Tuning an antibody Fv against a Rieske domain protein

The starting design is an antibody Fv modelled against a Rieske domain-containing protein from Sphingomonadaceae, where it sits across several strands and their adjoining loops. Structures and binding effects here are a prediction model's presumably reasonable guesses, and none has been measured.

Target: MKRYFPALPVSAFEGDCLRGVEVAGRQILIARVCGEFFGASNICPHAGSPLSMGRLAGTIVQCSLHGIRFRLSDGKVVGAAACGALPVYRTRVKDGIVEVEIPDSVLKKP

Starting design: VH: QVQLKESGPGLVAPSQSLSITCTVSGFSLSKAIGNWVRQPPEKGLEWLGMINIFGEAIYNSALKSRLSITKDNSKSQVFLKMNSLQTDDTARYYCAMSLSKDRFDYWGQGTLVTVSA VL: NIMMTQSPSSLAVSAGEKVTMSCKSSQSLYDEDEEENFLAWYQQKPGQSPKLLIYWASNRYSGVPDRFTGSGSGTDFTLTINSVQTEDLAVYYCHQSLNGRTFGGGTKLEIK

Structure prediction before any mutation:
């Protein structure tokens, strides 16, 4: 069973940054933070704005539209905003590629 | 159907460079990992390196200072360059394509390269 | 730096006989995230290019006869040919793709 999908080359990340990419029909956020990669939905749970257009501070991404902050390690909202958690996905590096695990339940959603 | 064909020089003098082209048909190169594998006469297979779907090369660490792998998706070609050839680089050179990271799905027929004065 | 060791280096059998050959790796080839062993088997007939037989240790590639069976996990793997045919004369290579890419030294199968 294939569970990890290629997302982006490691070389696409210069320093700590955010990149958006479509993987298996889903909009995925990949962040590099201090040499580690984090994966999440690129769709902000609040209003659907792409998180790749936002700001990264440590492992916290801030949505550009309403400023809601999410911790990339677990997807939890930082602060008092009434918003659902951000879906997060495991990542790894194989053969120079950042791969992301997308669960079958997510792949089957319309 | 899928075909991979290697085209190389046949005979190379010592200390010179080798260039081999793998031409792919019946298959989209942009969605595959390109690999180079060689086999000296009467010996086993040796993986040389690969070029991933994003165009980045990974090399066998023992040989990486002498190797360059590139590709041109629009021409459906993968290229191998190897510098500073010696007689023990005499081998049949294969290109092989991986549709998945765990295997080599398609192989060319290989091209013999002889390094001799 | 995963080393791959195949044994025996060669063997000869009569057609119809069962053959087993061994492949051992210096490190486990099991990827806990994918839940698969990154071990493949290739057949190379005289004068031909290698051909994929088995991937993920035990999965038969499309078009491969069911007399070919891969088994094992971790560091110990076996290729079995249940009833050898004359066209099975070849060298068989195992290959790991967990970290880098490494072929075993090969097992030569001859038919008496």
């Amino acid at each position: 069973m294939k569970r990890y999908f290629p997302a982006l080359p490691v070389s696409a990340f210069e320093g700590d940054c955010l990149r958006g990419v479509e993987v298996a029909g889903r909009q995925i956020l990949i962040a590099r933070v201090c040499g580690e990669f984090f994966g999440a939905s690129n769709i902000c749970p609040h209003a659907g704005s792409p998180l790749s257009m936002g700001r990264l501070a440590g492992t916290i991404v801030q949505c550009s539209l309403h400023g809601i902050r999410f911790r990339l390690s677990d997807g939890k909202v930082v602060g008092a905003a009434a918003c659902g958690a951000l879906p997060v996905y495991r990542t790894r590096v194989k053969d120079g590629i950042v791969e992301v695990e997308i669960p079958d339940s997510v792949l089957k959603k319309p | 159907q899928v075909q991979l064909k290697e085209s190389g020089p046949g005979l190379v003098a010592p200390s010179q460079s080798l260039s081999i082209t793998c031409t792919v048909s019946g298959f989209s190169l942009s969605k595959a990992i390109g690999n180079w594998v060689r086999q000296p006469p009467e010996k086993g297979l040796e993986w040389l390196g690969m070029i991933n779907i994003f165009g980045e090369a990974i090399y066998n660490s023992a040989l990486k200072s002498r190797l360059s792998i590139t590709k041109d998706n629009s021409k459906s070609q993968v290229f191998l360059k190897m510098n500073s050839l010696q007689t023990d680089d005499t081998a049949r050179y294969y290109c092989a394509m991986s549709l998945s990271k765990d295997r080599f799905d398609y192989w060319g027929q290989g091209t013999l390269v002889t390094v001799s004065a | 730096n995963i080393m791959m060791t195949q044994s025996p280096s060669s063997l000869a059998v009569s057609a119809g006989e069962k053959v087993t050959m061994s492949c051992k790796s210096s490190q486990s080839l099991y990827d806990e995230d994918e839940e698969e062993n990154f071990l493949a088997w290739y057949q190379q007939k005289p004068g031909q290019s290698p051909k994929l037989l088995i991937y993920w240790a035990s999965n038969r590639y499309s078009g491969v006869p069911d007399r070919f069976t891969g088994s094992g996990s971790g560091t110990d793997f076996t290729l079995t040919i249940n009833s050898v045919q004359t066209e099975d004369l070849a060298v068989y290579y195992c290959h790991q793709s967990l970290n880098g890419r490494t072929f075993g030294g090969g097992t030569k199968l001859e038919i008496k």

Numbering is sequential along each chain. Residues marked heavy or light are the antibody's, and the rest are the target's.

Heavy CDR-H2 covers a largely nonpolar patch, with heavy Phe54 against Ala7, Leu8, Pro9 and Ile97. Light CDR-L1 presents acidic side chains to Arg90 and Arg92, while both chains gather around Lys94 and Asp95. Each mutant is compared with the baseline, meaning the best design so far.

The first mutant has valine in place of heavy Ile53 and glutamate in place of heavy Ile58, and predicted affinity is far lower. The isoleucines rest against Pro6 and Asp95 respectively, but the mutant has no reliable placement. Valine may reach Pro6 less well and glutamate may repel Asp95, though the two effects cannot be separated.

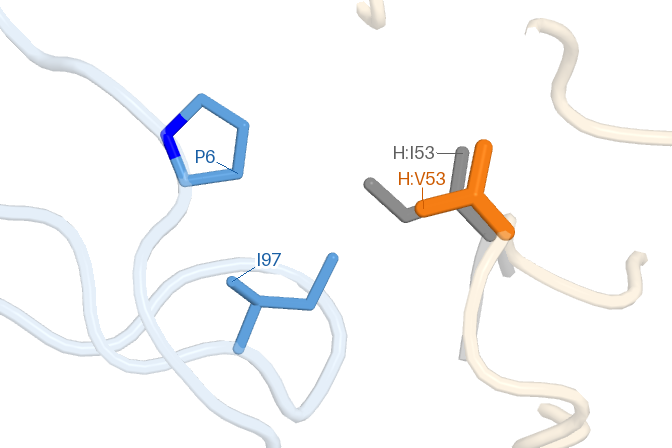
Valine in place of heavy Ile53, overlaid on the baseline pose near Pro6 and Ile97, with the old side chain gray, the new one orange and target residues blue. The close-ups each come from a single predicted structure, whose polar contacts are dashed; the description keeps to bonds found in a majority of the models.

With glutamine in place of both heavy Lys101 and light Asp33, the predicted effect is about neutral. Heavy 101 trades its salt bridge with Glu99 for hydrogen bonds to Asp95 and the Lys94 backbone. Light 33 leaves Tyr4 and Arg90 to lean on Arg92, which loses its bridge to light Asp31. Like charges also separate, at heavy 101 and light Glu34, so gains and losses may cancel. The baseline stays.

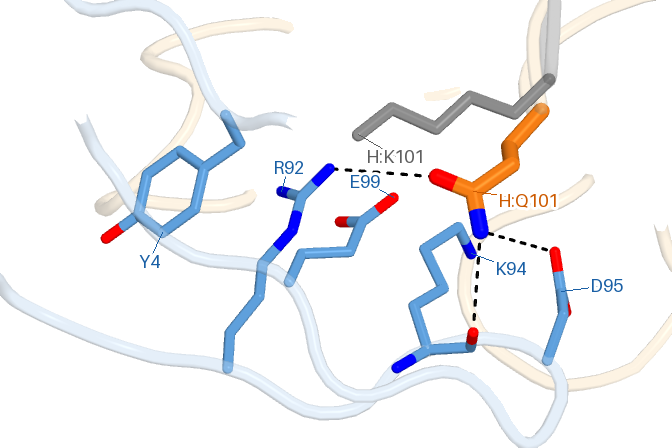
Glutamine in place of heavy Lys101, with Arg92, Lys94, Asp95 and Glu99.

Leucine in place of heavy Phe54 makes the modelled interface deteriorate sharply. The ring spans Ala7, Leu8, Pro9 and Ile97, and with leucine the model cannot settle on a pose. Hydrophobicity alone seems insufficient: this patch probably needs a broad, flat side chain.

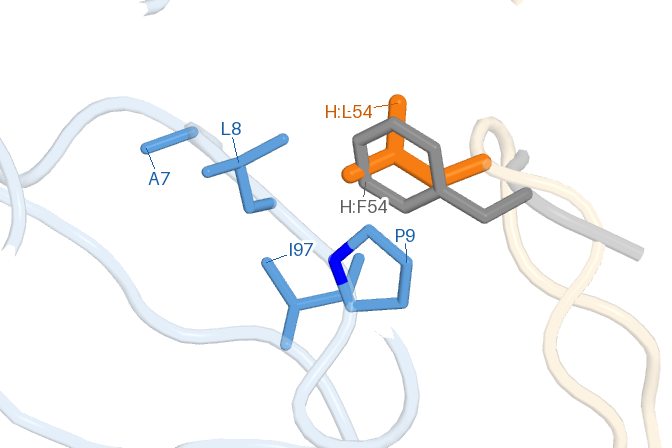
Leucine in place of heavy Phe54, beside Ala7, Leu8, Pro9 and Ile97.

Valine in place of heavy Phe54, with glutamine in place of light Asp31, is far inferior by the score. The ring is gone, as is the charge that pairs with Arg92, and no dependable pose emerges. Given the leucine result, losing the ring could be explanation enough.

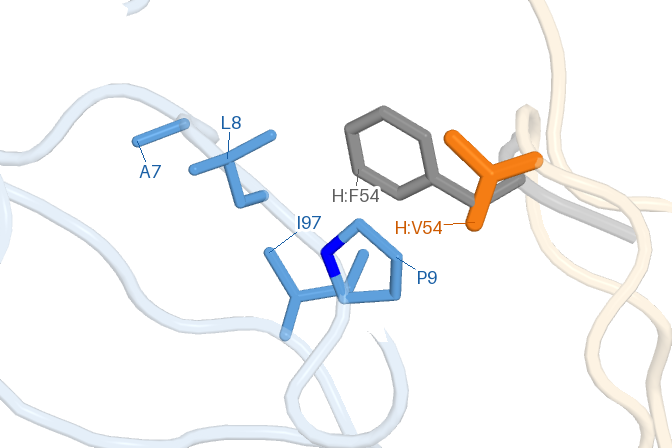
Valine in place of heavy Phe54, overlaid on the baseline pose by Ala7, Leu8, Pro9 and Ile97.

For tryptophan in place of light Glu34 plus threonine in place of light Asn99, the predicted effect is strongly negative. The glutamate lies against Tyr4 and pairs with Arg92, while the asparagine has no steady target contact. The mutant's placement is uncertain. Tryptophan may be too bulky, or threonine may disturb CDR-L3.

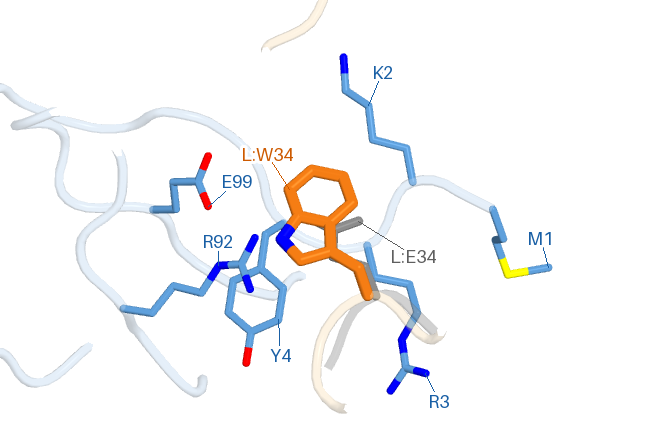
Tryptophan in place of light Glu34, overlaid on the baseline pose near Tyr4, Arg92 and Glu99.

Threonine in place of heavy Glu56 gives higher predicted affinity. Glutamate packs against Pro9 and hydrogen bonds to Ser11, whereas threonine only grazes them, so the contacts do not explain the gain. Perhaps a short, neutral residue costs less to hold beside the nonpolar patch. This becomes the baseline.

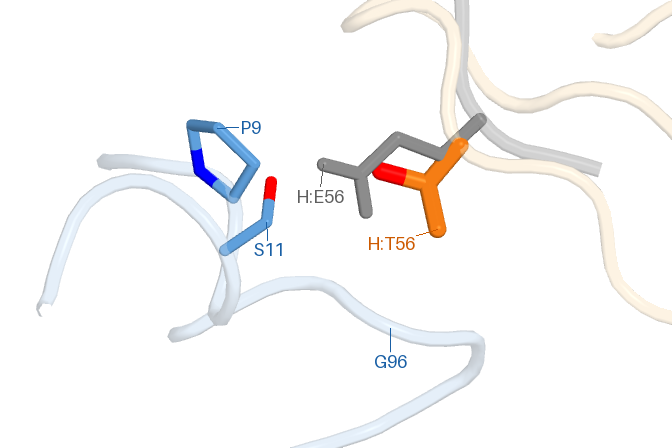
Threonine in place of heavy Glu56, near Pro9 and Ser11.

Tyrosine in place of heavy Lys101 leaves predicted affinity about level. Lysine bridges to Glu99 but sits near the positive Arg92. Tyrosine hydrogen bonds to Glu99 instead and lies along Lys94 and Asp95. The exchange looks even, which suggests that this salt bridge is dispensable. The tyrosine is not kept.

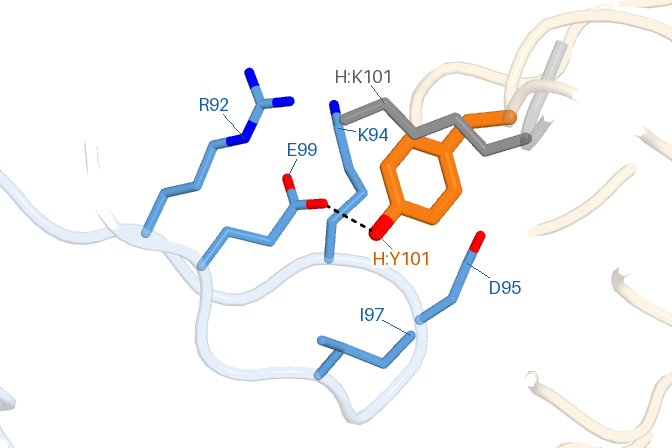
Tyrosine in place of heavy Lys101, among Arg92, Lys94, Asp95 and Glu99.

With aspartate in place of heavy Ser100 and tyrosine in place of light Glu34, the modelled interface improves. The serine only brushes Lys2, and the aspartate makes no lasting contact. At light 34, a salt bridge to Arg92 gives way to packing on Tyr4 and Arg92, and a like-charge encounter with Glu99 becomes a hydrogen bond. Heavy Lys101 also ends up clear of Arg92. The contacts point toward the tyrosine, but neither mutation is tested alone. Both join the baseline.

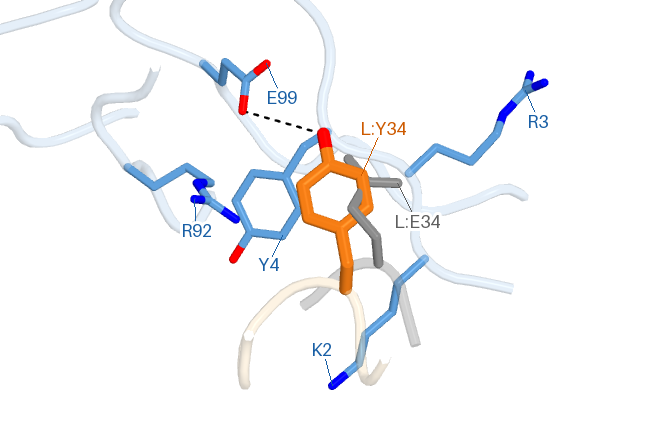
Tyrosine in place of light Glu34, with Tyr4, Arg92 and Glu99.

Predicted affinity is much lower with aspartate in place of heavy Lys101 and asparagine in place of light Arg101. The original residues form salt bridges to Glu99 and Asp95 respectively, and the mutant finds no convincing pose. Since neutral residues are tolerated at heavy 101, the likelier problems are a new negative charge near those acids, the loss of the arginine, or both.

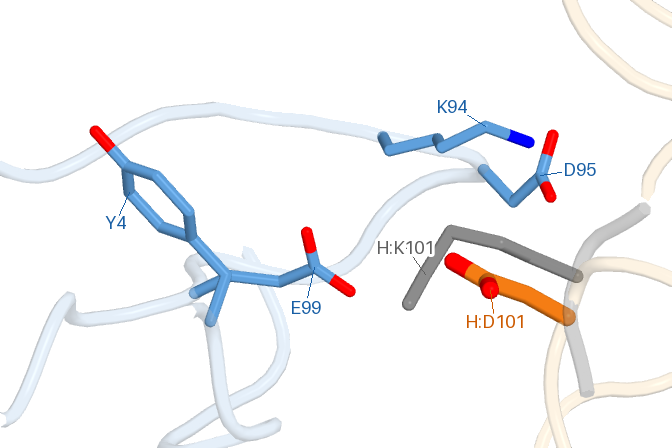
Aspartate in place of heavy Lys101, near Lys94, Asp95 and Glu99.

Tyrosine in place of heavy Ile58 is inferior by the score. It keeps the packing on Asp95 and adds contact with Gly96, including a hydrogen bond to its backbone. Those additions do not account for the decline, although a compact nonpolar residue may simply fit this loop better.

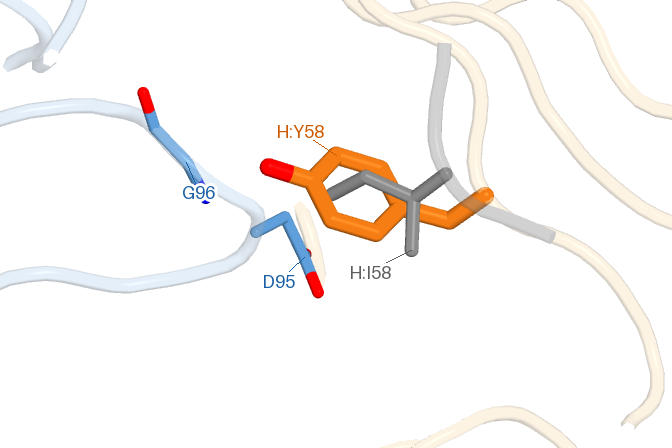
Tyrosine in place of heavy Ile58, against Asp95 and Gly96.

The modelled interface deteriorates badly with glutamine in place of heavy Ile58 and arginine in place of heavy Lys101. Isoleucine packs on Asp95, lysine meets Lys94 and Glu99, and the mutant cannot be placed with confidence. Arginine keeps the charge, and earlier mutants at heavy 58 also fare poorly, so suspicion leans toward the glutamine without proof.

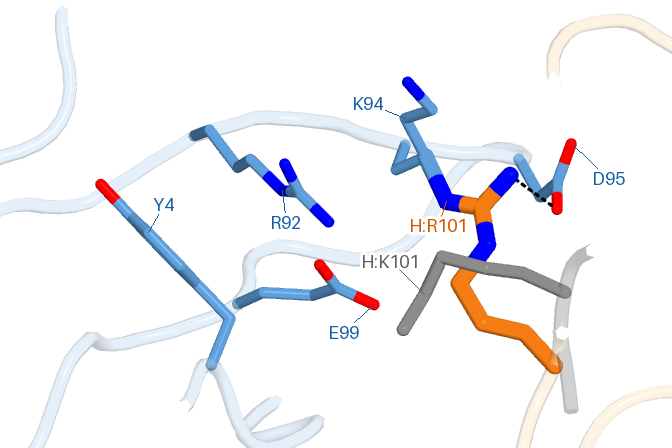
Arginine in place of heavy Lys101, near Arg92, Lys94, Asp95 and Glu99.

Asparagine in place of heavy Thr56, together with phenylalanine in place of light Ser97, has a large negative predicted effect. Asparagine gains a hydrogen bond to Ser11, and light 97 keeps its backbone hydrogen bond to Lys94, so the contacts offer no clear cause. The bulky ring might strain CDR-L3.

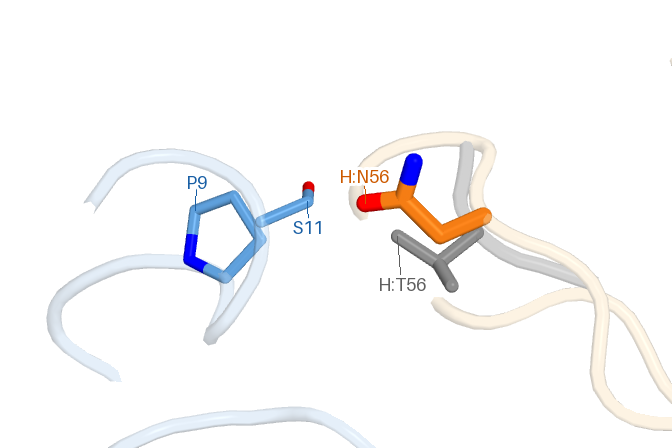
Asparagine in place of heavy Thr56, near Pro9 and Ser11.

Glutamate in place of light Asp33 lowers predicted affinity. In this baseline, aspartate packs on Tyr4 and pairs with Arg92. Glutamate hydrogen bonds to Tyr4, pairs with Arg90 and only packs against Arg92, while light Glu35 comes to touch Lys2. With the charge unchanged, the extra length and flexibility may be what costs it.

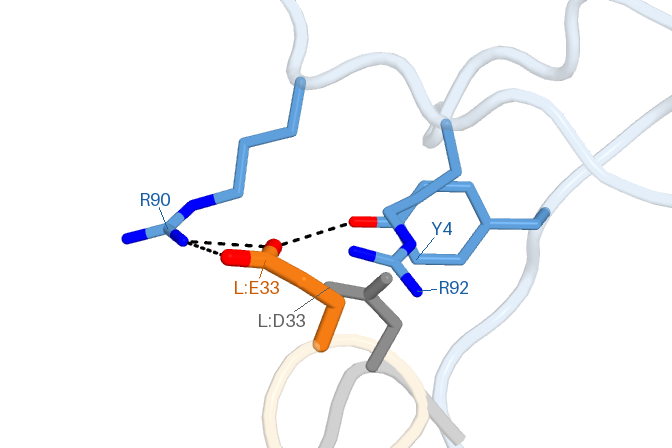
Glutamate in place of light Asp33, with Tyr4, Arg90 and Arg92.

Methionine in place of heavy Asn52 scores as far inferior. Asparagine hydrogen bonds to the Asp95 backbone and rests on Ile97, and with methionine there is no trustworthy pose. The longer, nonpolar side chain cannot donate that bond, which plausibly helps hold CDR-H2 in position.

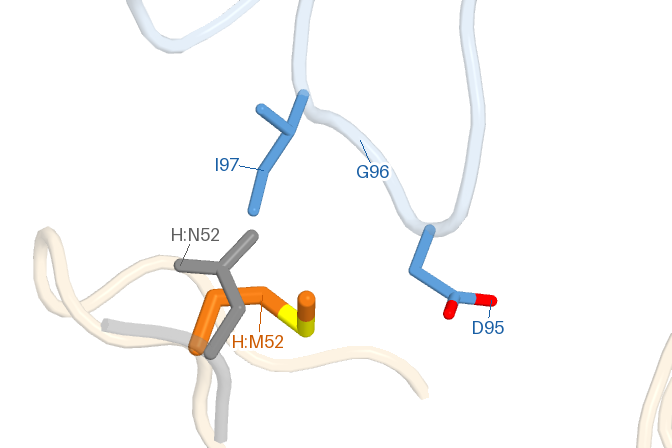
Methionine in place of heavy Asn52, overlaid on the baseline pose by Asp95, Gly96 and Ile97.

The predicted effect of tyrosine in place of light Arg101 is negative. Arginine forms a salt bridge with Asp95, though it also lies near the positive Lys94. Tyrosine packs on Asp95 and hydrogen bonds to it, but a neutral partner apparently serves this acid less well.

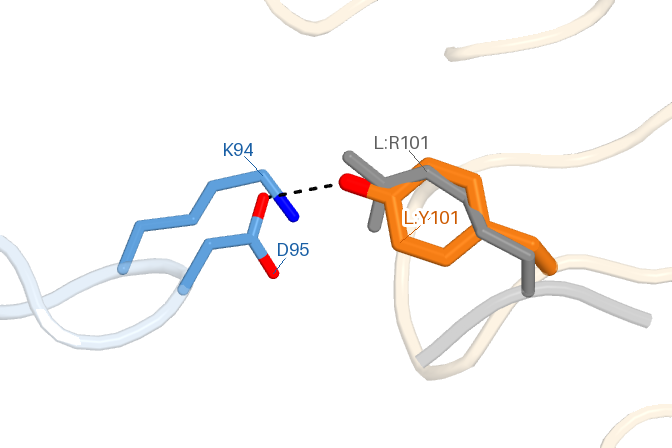
Tyrosine in place of light Arg101, beside Lys94 and Asp95.

Lysine in place of heavy Ile33 makes predicted affinity higher. Isoleucine has no steady target contact, while lysine reaches Asp95 to pack against it and form a salt bridge. Heavy Asp102 now pairs with Lys94, though it also nears Asp95. Meanwhile heavy Lys101 lets go of Lys94 and Glu99, and light Leu98 loses its backbone hydrogen bond to Lys94. The new charge pairs seem to outweigh these losses, and the lysine is kept.

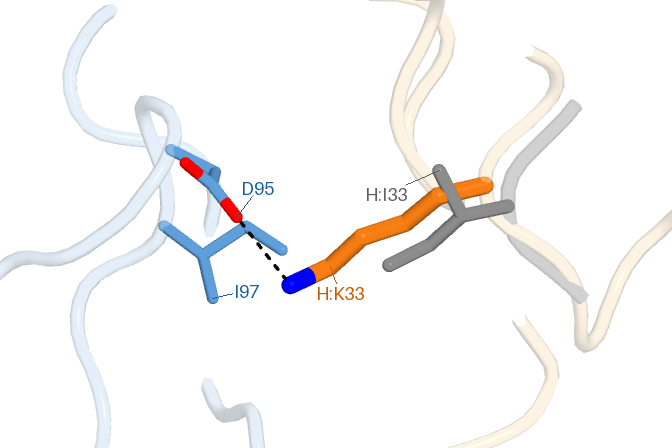
Lysine in place of heavy Ile33, near Asp95 and Ile97.

That mutant is the best overall, with a confidently modelled interface and predicted affinity far above the start. It carries heavy Lys33, heavy Thr56, heavy Asp100 and light Tyr34.

Final design: VH: QVQLKESGPGLVAPSQSLSITCTVSGFSLSKAKGNWVRQPPEKGLEWLGMINIFGTAIYNSALKSRLSITKDNSKSQVFLKMNSLQTDDTARYYCAMSLDKDRFDYWGQGTLVTVSA VL: NIMMTQSPSSLAVSAGEKVTMSCKSSQSLYDEDYEENFLAWYQQKPGQSPKLLIYWASNRYSGVPDRFTGSGSGTDFTLTINSVQTEDLAVYYCHQSLNGRTFGGGTKLEIK

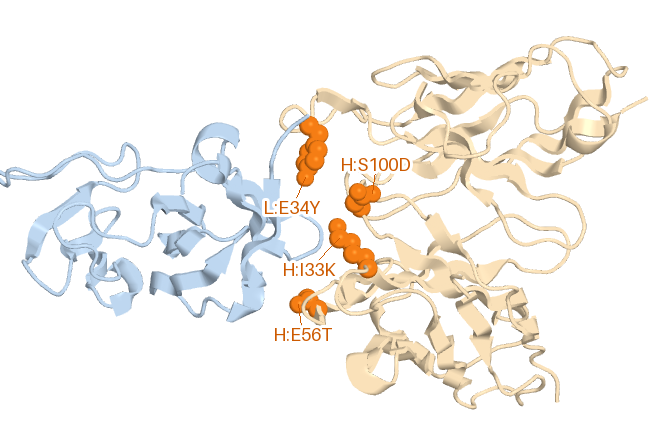
The whole final complex, with the target pale blue, the antibody pale orange and the side chains that differ from the start as orange spheres.

So what does this target want? The predictions favor a broad aromatic ring at heavy 54 over the Pro6 to Pro9 stretch and Ile97, with asparagine at heavy 52 bonding to the Asp95 backbone. They favor positive partners for Asp95, namely heavy Lys33 and light Arg101, with isoleucine at heavy 58 packed alongside. In the final model, Lys94 is met by heavy Asp102, light Phe38 and the backbone of light Ser97. The Tyr4, Arg90 and Arg92 surface appears to suit short acids at light 31 and 33 and a tyrosine at light 34, though that tyrosine is only seen together with heavy Asp100. At the edge, heavy 56 does better as threonine than as glutamate, and heavy 101 tolerates neutral polar residues.

The predictions argue against shrinking heavy Phe54, trading heavy Asn52 for a long nonpolar residue, enlarging heavy Ile58, lengthening light Asp33 or removing the charge of light Arg101. An added hydrogen bond is no guarantee either, since several mutants gain one and still fall in predicted affinity.